The target is a MobA-like NTP transferase domain-containing protein from Eubacteriales.

Target sequence: MEKIVLILLAAGDSRRFNGNKLLHLFDGKPMYRYLVDEIGKLPETLFEKKIVVTQYQEIMDALGEEGYLVVENHESELGISHSIELGIRAAEAWGDCGFCFAVCDQPYLKGETVRTLVDGFLRSGKGIGCLSCQGELGNPAVFSNRYREELLALEGDVGGRRIIRRHPDDLFLCEVEDGRELVDVDVKKG

Starting nanobody, numbered sequentially rather than by an antibody scheme: QVQLVESGGGLVQAGGSLRLSCAASGRTESLLIMGWFRQAPGKEREIVGAISRRSGRTYYADSVRGRVTISRDYAQNTVYLQMNSLKPEDTAVYYCAALPIAIMLSQLEANNLHYWGQGTQVTVSS

Modelled complex:
Amino acid sequence: MEKIVLILLAAGDSRRFNGNKLLHLFDGKPMYRYLVDEIGKLPETLFEKKIVVTQYQEIMDALGEEGYLVVENHESELGISHSIELGIRAAEAWGDCGFCFAVCDQPYLKGETVRTLVDGFLRSGKGIGCLSCQGELGNPAVFSNRYREELLALEGDVGGRRIIRRHPDDLFLCEVEDGRELVDVDVKKG
Amino acid sequence: QVQLVESGGGLVQAGGSLRLSCAASGRTESLLIMGWFRQAPGKEREIVGAISRRSGRTYYADSVRGRVTISRDYAQNTVYLQMNSLKPEDTAVYYCAALPIAIMLSQLEANNLHYWGQGTQVTVSS
């Protein structure tokens, strides 16, 4: 079975007016901690390695102590494609692996859902997997290593969704009953 | 392509000092980390220390902390390892290495590095 590296995308835009979204408290807990804590419940063998791409020192310090390889992104203005590139290049240390991209602004996402997605993807024989609820697609998204070059070719604020749309015949959908798991929370209103 | 060339190795008495140099050439503008690793007889290659090109921040392994310093030139194409108070245990082949991504320096291991020099022998006699 293909080995999977988790790439946690935590280098959001520099939004001085909103502060650091991922460090903002949501229900008394920093936004980024929700998914990280859920991932921490999963078997250590689910991911070959966990990588976090971030510009925030607080996240670097915390996750560096929690078994994550920390990749610094000081050019977050180049868009999400740059964070994807940095994560993939860091993952090269673990050989030819698939990539699971997750974002830290989904506080309702359950660790069990992440495990079900990865396990289902590996059994499916498909090259791409993502969450689905009532026709809406969401993160995390998992890509076979065969998509490495296509992922590295992304530019600007364009993420894996572009590749998903180009390859509908190679897509595994992990159906989710609770659509709240797919919701990314905008802390600007909070 | 990037090439890394080490120099400055040799034989030194315990308590002495050596300064190693690593010159990078080729497409060096993409390099974000440069560092030094060493491999003693019968041991795995291990980090000695590293420097971030952007910030100048440094990291040193515990076994050499306080006895080594990494510095760089203005162009950041040459990195130096100053080693003081050398011990016989510092005897090893020292390798320059470089990386075009900014991994947190304290987490660097040999398998993360993209470019390697050929190595220079340092021998510390009692």

Every structure here was computed, and every statement about binding is a prediction drawn from those structures, with nothing measured.

The first step made two edits in the nanobody's CDR3 loop, Ala102 to Gly and Ile103 to Leu. Ala102 had formed a backbone-to-backbone hydrogen bond with the target's Glu72, and Ile103 had rested against Leu69 on the same target strand. The pair was predicted to weaken binding greatly, so the starting design remained the reference, the design to beat. Gly102 kept the hydrogen bond, while Leu103 lay against the target's Val71 instead of Leu69. Glycine's flexibility and the loss of isoleucine's strand-favoring branch may both have loosened this stretch.

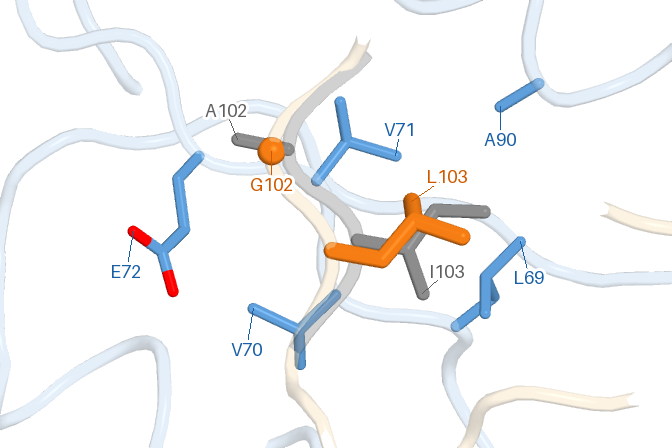
Ala102 to Gly and Ile103 to Leu beside target residues Leu69 to Glu72, with old side chains in gray, new ones in orange and the target's residues in blue. These views use one predicted model apiece and draw its polar contacts as dashes; the discussion ignores those that don't recur across predictions.

Step two changed Ala102 to Val and Leu113 to Ala, also in CDR3. Ala102 had offered just its backbone bond, and Leu113 had no lasting contact with the target. These edits were predicted to strengthen binding, and the variant became the reference. Val102 kept the bond and also packed against the target's Glu72, while Ala113 made no steady contact. The binder's His114 gained a hydrogen bond to the backbone of target Arg89, though its Gln107 stopped packing on Val70. Valine's added surface is a plausible cause, but Ala113 may have helped indirectly.

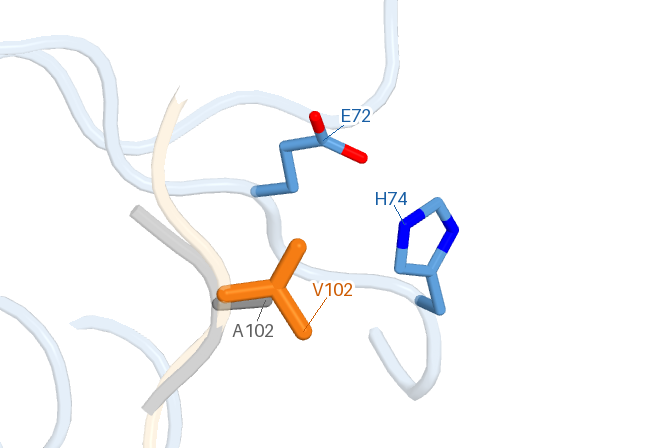
Ala102 to Val, with the target's Glu72 and His74.

Next came Val102 to Tyr and Gln107 to Tyr. Val102 had sat against the target's Glu72, while Gln107, further along CDR3, had hydrogen-bonded to the backbone of target Tyr68 and Val70 and leaned on Leu69. The prediction was a large loss of binding, with no reliable placement of the nanobody. Tyrosine cannot reproduce glutamine's amide bonds, and the rings may have been too bulky, but there were no trustworthy contacts to check this against.

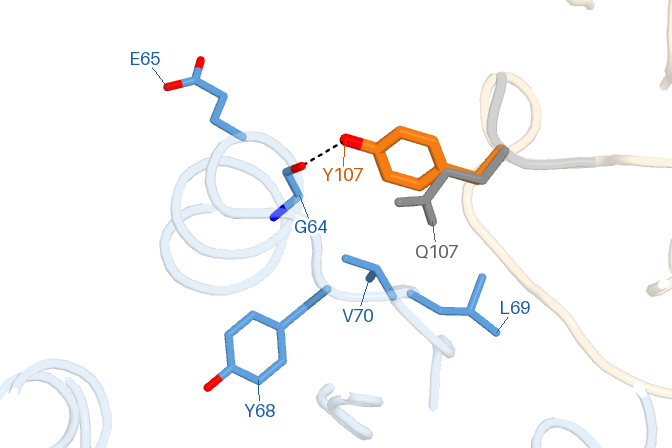
Gln107 to Tyr near the target's Glu65, Tyr68, Leu69 and Val70.

Step four tried Ile101 to Leu and Met104 to Gln. Ile101 had packed on Arg89 and Ala90 in a target helix, and Met104 had both packed on the target's Val70 and bonded to it backbone to backbone. Together the edits were predicted to be harmful. Leu101 kept its neighbors and also reached Leu86. Gln104 still touched Val70, but its hydrogen bond now went to the backbone of target Met60. A polar amide may be a poor partner for a valine side chain, although the leucine could share the blame.

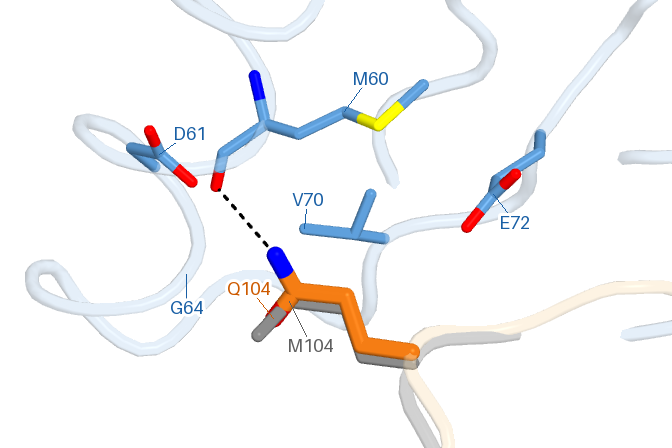
Met104 to Gln among the target's Met60, Val70 and Glu72.

Step five combined Arg54 to Leu, Gln107 to Met, Asn111 to Leu and Asn112 to Ser. Arg54, in CDR2, had packed on and hydrogen-bonded to His74 in a target loop, and Gln107 had bonded to the target's backbone. In CDR3, Asn111 had only grazed the target's Ala93 and Trp94, and Asn112 its Leu69 and Ala93. Predicted binding fell sharply, and no convincing complex emerged. Leucine at 54 and methionine at 107 lack the polar groups for the old hydrogen bonds, which is one possible explanation.

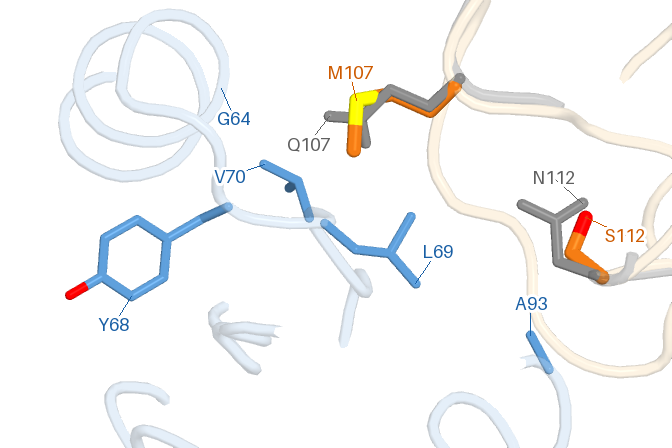
Gln107 to Met and Asn112 to Ser, laid onto the earlier design's pose, with the target's Tyr68, Leu69, Val70 and Ala93.

Val102 to Lys and Ile103 to Met followed. In the reference, these residues lay along the target strand, Val102 at Glu72 and Ile103 on Leu69 and Val71. The swap was predicted to be very harmful and left the nanobody's position uncertain. Lysine might look like a natural partner for a glutamate, but two long, flexible side chains may have held the strand less well than the compact ones they replaced.

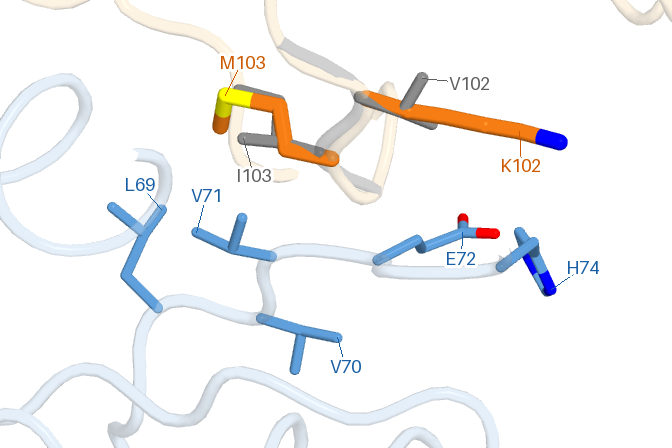
Val102 to Lys and Ile103 to Met along the target's Leu69, Val71 and Glu72.

Step seven paired Ile101 to Pro with Val102 to Tyr. Ile101 had touched the target's Arg89 and Ala90, and Val102 its Glu72. Binding was predicted to weaken greatly, again without a dependable pose. Proline restricts the backbone and could have disturbed the pairing next door. However, Tyr102 had also been present in step three, so proline need not have been the cause.

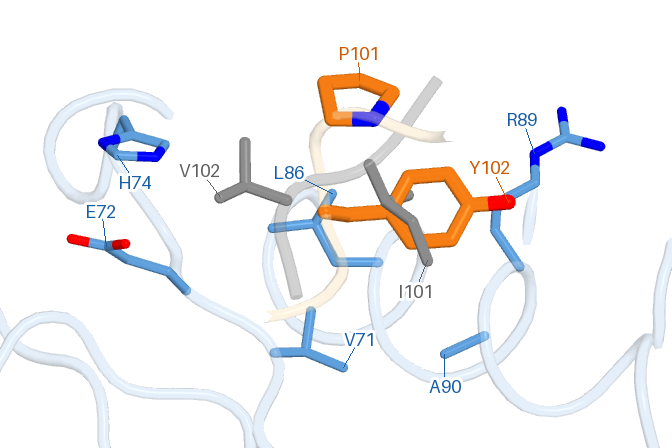
Ile101 to Pro and Val102 to Tyr, with the target's Glu72, Leu86, Arg89 and Ala90.

In step eight, the edits were Arg54 to Tyr, Ile101 to Val, Ile103 to His and His114 to Asn. On the target, Arg54 had engaged His74, Ile101 had touched Arg89 and Ala90, Ile103 had covered Leu69 and Val71, and His114 had packed on Arg89 and bonded to its backbone. This set was predicted to be very harmful, and gave no credible binding arrangement. A polar histidine facing two nonpolar residues is one suspect, but the effects could not be separated.

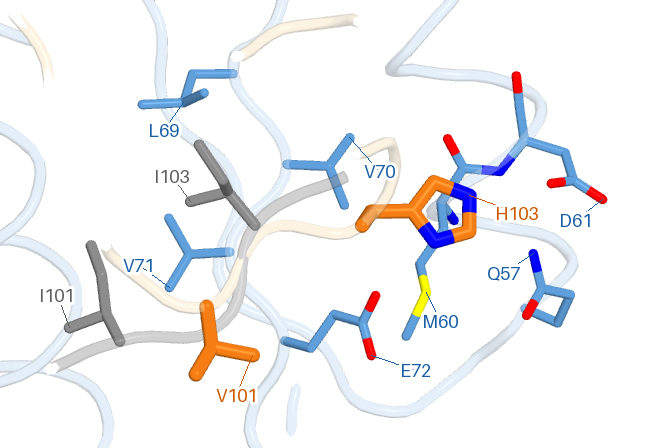
Ile101 to Val and Ile103 to His, laid onto the earlier design's pose, near the target's Leu69 to Glu72.

Step nine made Val102 to Leu and Asn112 to Leu. Val102 had bonded to and packed on the target's Glu72, whereas Asn112 had barely brushed Leu69 and Ala93. The edits were predicted to be helpful, giving a new reference. Leu102 preserved valine's contacts, and Leu112 settled against the target's Leu69, Ala93 and Trp94. The binder's Asn111 now packed on Ala93, while His114 lost its hold on Arg89. Covering that hydrophobic patch between strand and helix probably helped, though Leu112 was not tested alone.

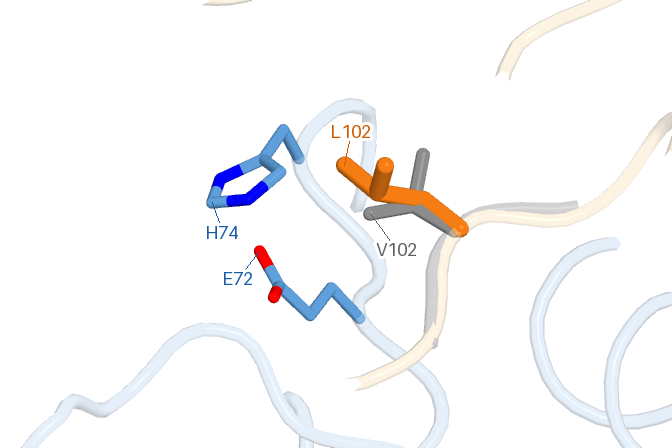
Val102 to Leu beside the target's Glu72 and His74.

Step ten edited CDR3 with Pro100 to Ile, Ile101 to Val, Met104 to Leu and Ser106 to Arg. Pro100 and Ser106 had made no steady contact, Ile101 had rested on the target's Arg89 and Ala90, and Met104 had packed and bonded at Val70. Predicted binding strengthened, and this design took over as the reference. Ile100 packed on the target's Arg89, Val101 on Leu86 and Arg89, and Leu104 on Val70, though without the backbone bond. Arg106 formed a salt bridge with Glu65 on another target helix. The binder's His114 regained its bond to the Arg89 backbone and lost one to Glu92, while Ile103 left Val71. Putting two idle positions to work may have outweighed the losses.

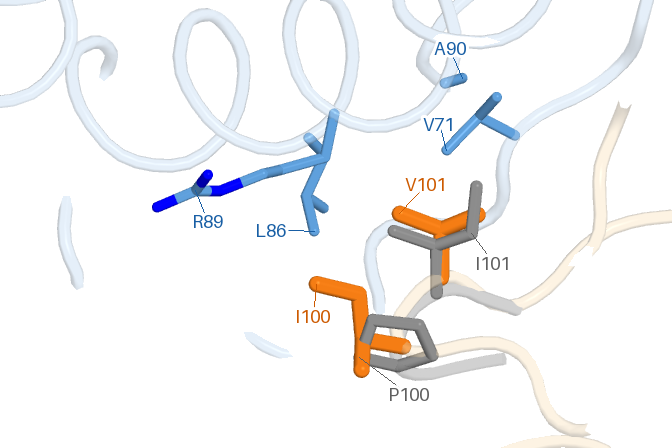
Pro100 to Ile and Ile101 to Val, with the target's Leu86, Arg89 and Ala90.

Then came Leu104 to Ser and Asn111 to Tyr. Leu104 had covered the target's Val70, and Asn111 had packed on Ala93 and hydrogen-bonded to its backbone. The pair was predicted to weaken binding greatly. Ser104 only skimmed Val70 and Glu72, and Tyr111 packed on Ala93 and Trp94 without the hydrogen bond. The binder's Leu112 lost Ala93, while Val101 picked up Ala90 and Ile103 picked up Val71. The new packing apparently could not make up for the missing leucine and amide.

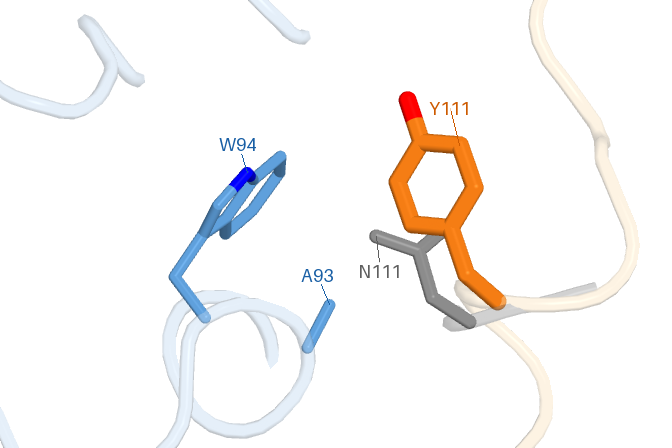
Asn111 to Tyr next to the target's Ala93 and Trp94.

Step twelve brought Arg54 to His, Leu102 to Asn, Ile103 to Glu and Leu112 to Ile. The old residues had packed, respectively, on the target's His74, Glu72, Leu69, and the patch of Leu69, Ala93 and Trp94. A steep drop in binding was predicted, and the nanobody found no well-defined position. Putting polar groups at 102 and 103, especially a charge against Leu69, may have been costly, but the other edits could have contributed.

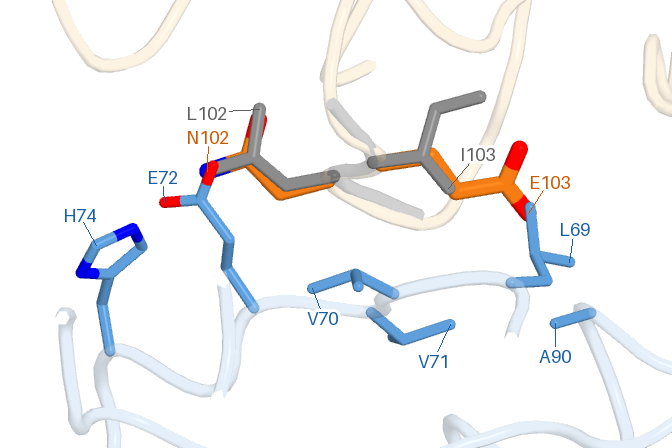
Leu102 to Asn and Ile103 to Glu along the target's Leu69 to Glu72.

Step thirteen tested Ile100 to Val and Asn111 to Gln. Ile100 had packed on the target's Arg89, and Asn111 had packed and bonded at Ala93. These edits were predicted to be harmless but no better, so the reference stayed. Val100 still met Arg89, and Gln111 kept both interactions with Ala93 while reaching Trp94. The binder's Val101 gained Ala90, and Leu112 lost Ala93. Each replacement retained the old chemistry, which likely explains the tolerance.

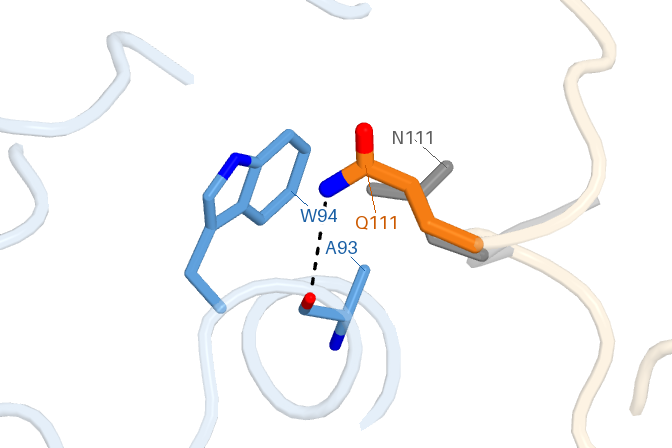
Asn111 to Gln with the target's Ala93 and Trp94.

Ile103 to Asn and Arg106 to Ser made up step fourteen. Ile103 had packed on the target's Leu69, and Arg106 had paired with Glu65. The combination was predicted to weaken binding. Asn103 traded the packing for a hydrogen bond to the backbone of target Val70, and Ser106 made no lasting contact. Val101 again gained Ala90 as Leu112 lost Ala93. Those shifts had also accompanied the neutral result in step thirteen, so the lost packing at 103 and the lost salt bridge are likelier causes.

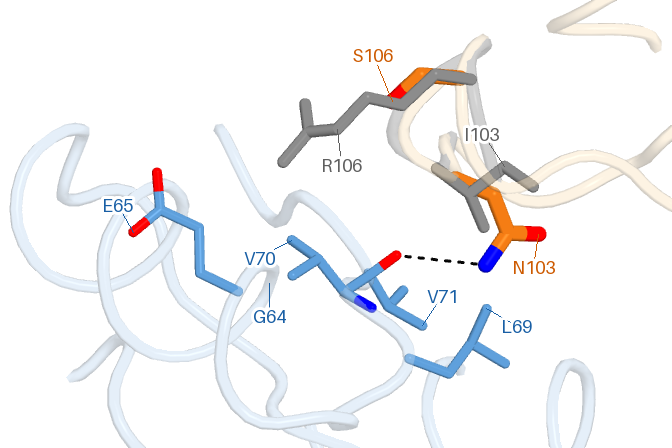
Ile103 to Asn and Arg106 to Ser near the target's Glu65, Leu69 and Val70.

Step fifteen changed Leu32 to Ser in CDR1 and Arg57 to Ser in CDR2. Neither old residue had steadily touched the target. Predicted binding was essentially unchanged, and the reference was kept. The serines made no steady contact either, as expected for positions outside the interface, although the binder's Val101 picked up the target's Ala90.

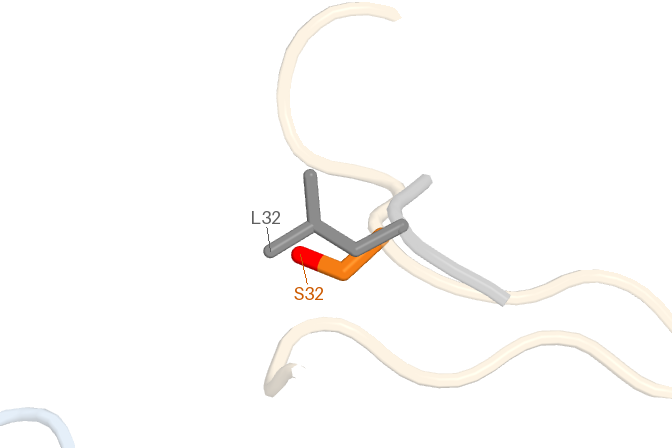
Leu32 to Ser, with no target residue close enough to be drawn.

The best design was the one from step ten, predicted to bind far more strongly than the start and with a confidently modelled interface. It carried Ile100, Val101, Leu102, Leu104, Arg106, Leu112 and Ala113.

Final sequence: QVQLVESGGGLVQAGGSLRLSCAASGRTESLLIMGWFRQAPGKEREIVGAISRRSGRTYYADSVRGRVTISRDYAQNTVYLQMNSLKPEDTAVYYCAALIVLILLRQLEANLAHYWGQGTQVTVSS

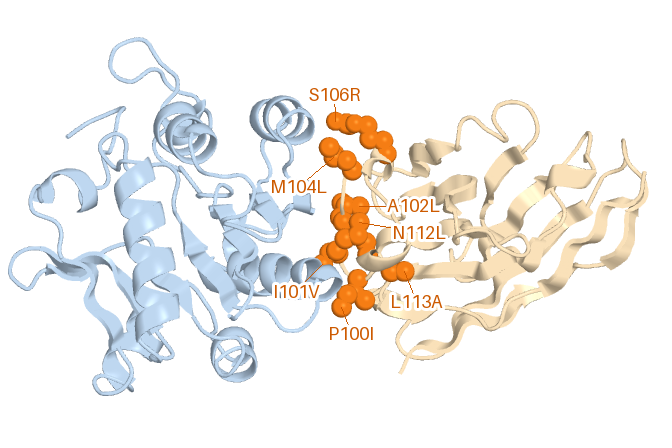
The whole final complex, with the target in pale blue, the binder in pale orange and the side chains that differ from the start as orange spheres.

The predictions favor a CDR3 that lies along the target's strand from Leu69 to Glu72 and presents aliphatic side chains. On the binder, that means Leu or Val at 102 with its backbone bonded to Glu72, Ile at 103 on Leu69, and Leu or Met at 104 on Val70. Ile or Val at 100 and 101 suits the helix around the target's Arg89, and Leu at 112 suits the patch of Leu69, Ala93 and Trp94.

The favored polar contacts come from the binder's Gln107, an Asn or Gln at 111, and His114, all bonding to target backbone, plus Arg106 opposite the target's Glu65. The binder's Arg54 is worth keeping against His74, while positions 32 and 57 appear tolerant.

The predictions argue against Gly, Tyr, Lys or Asn at binder position 102, polar residues at 104, and giving up the amides at 107 and 111. Every variant that replaced Ile103, even with leucine, was predicted to bind worse. Because edits always came in groups, these preferences are patterns across variants rather than isolated effects.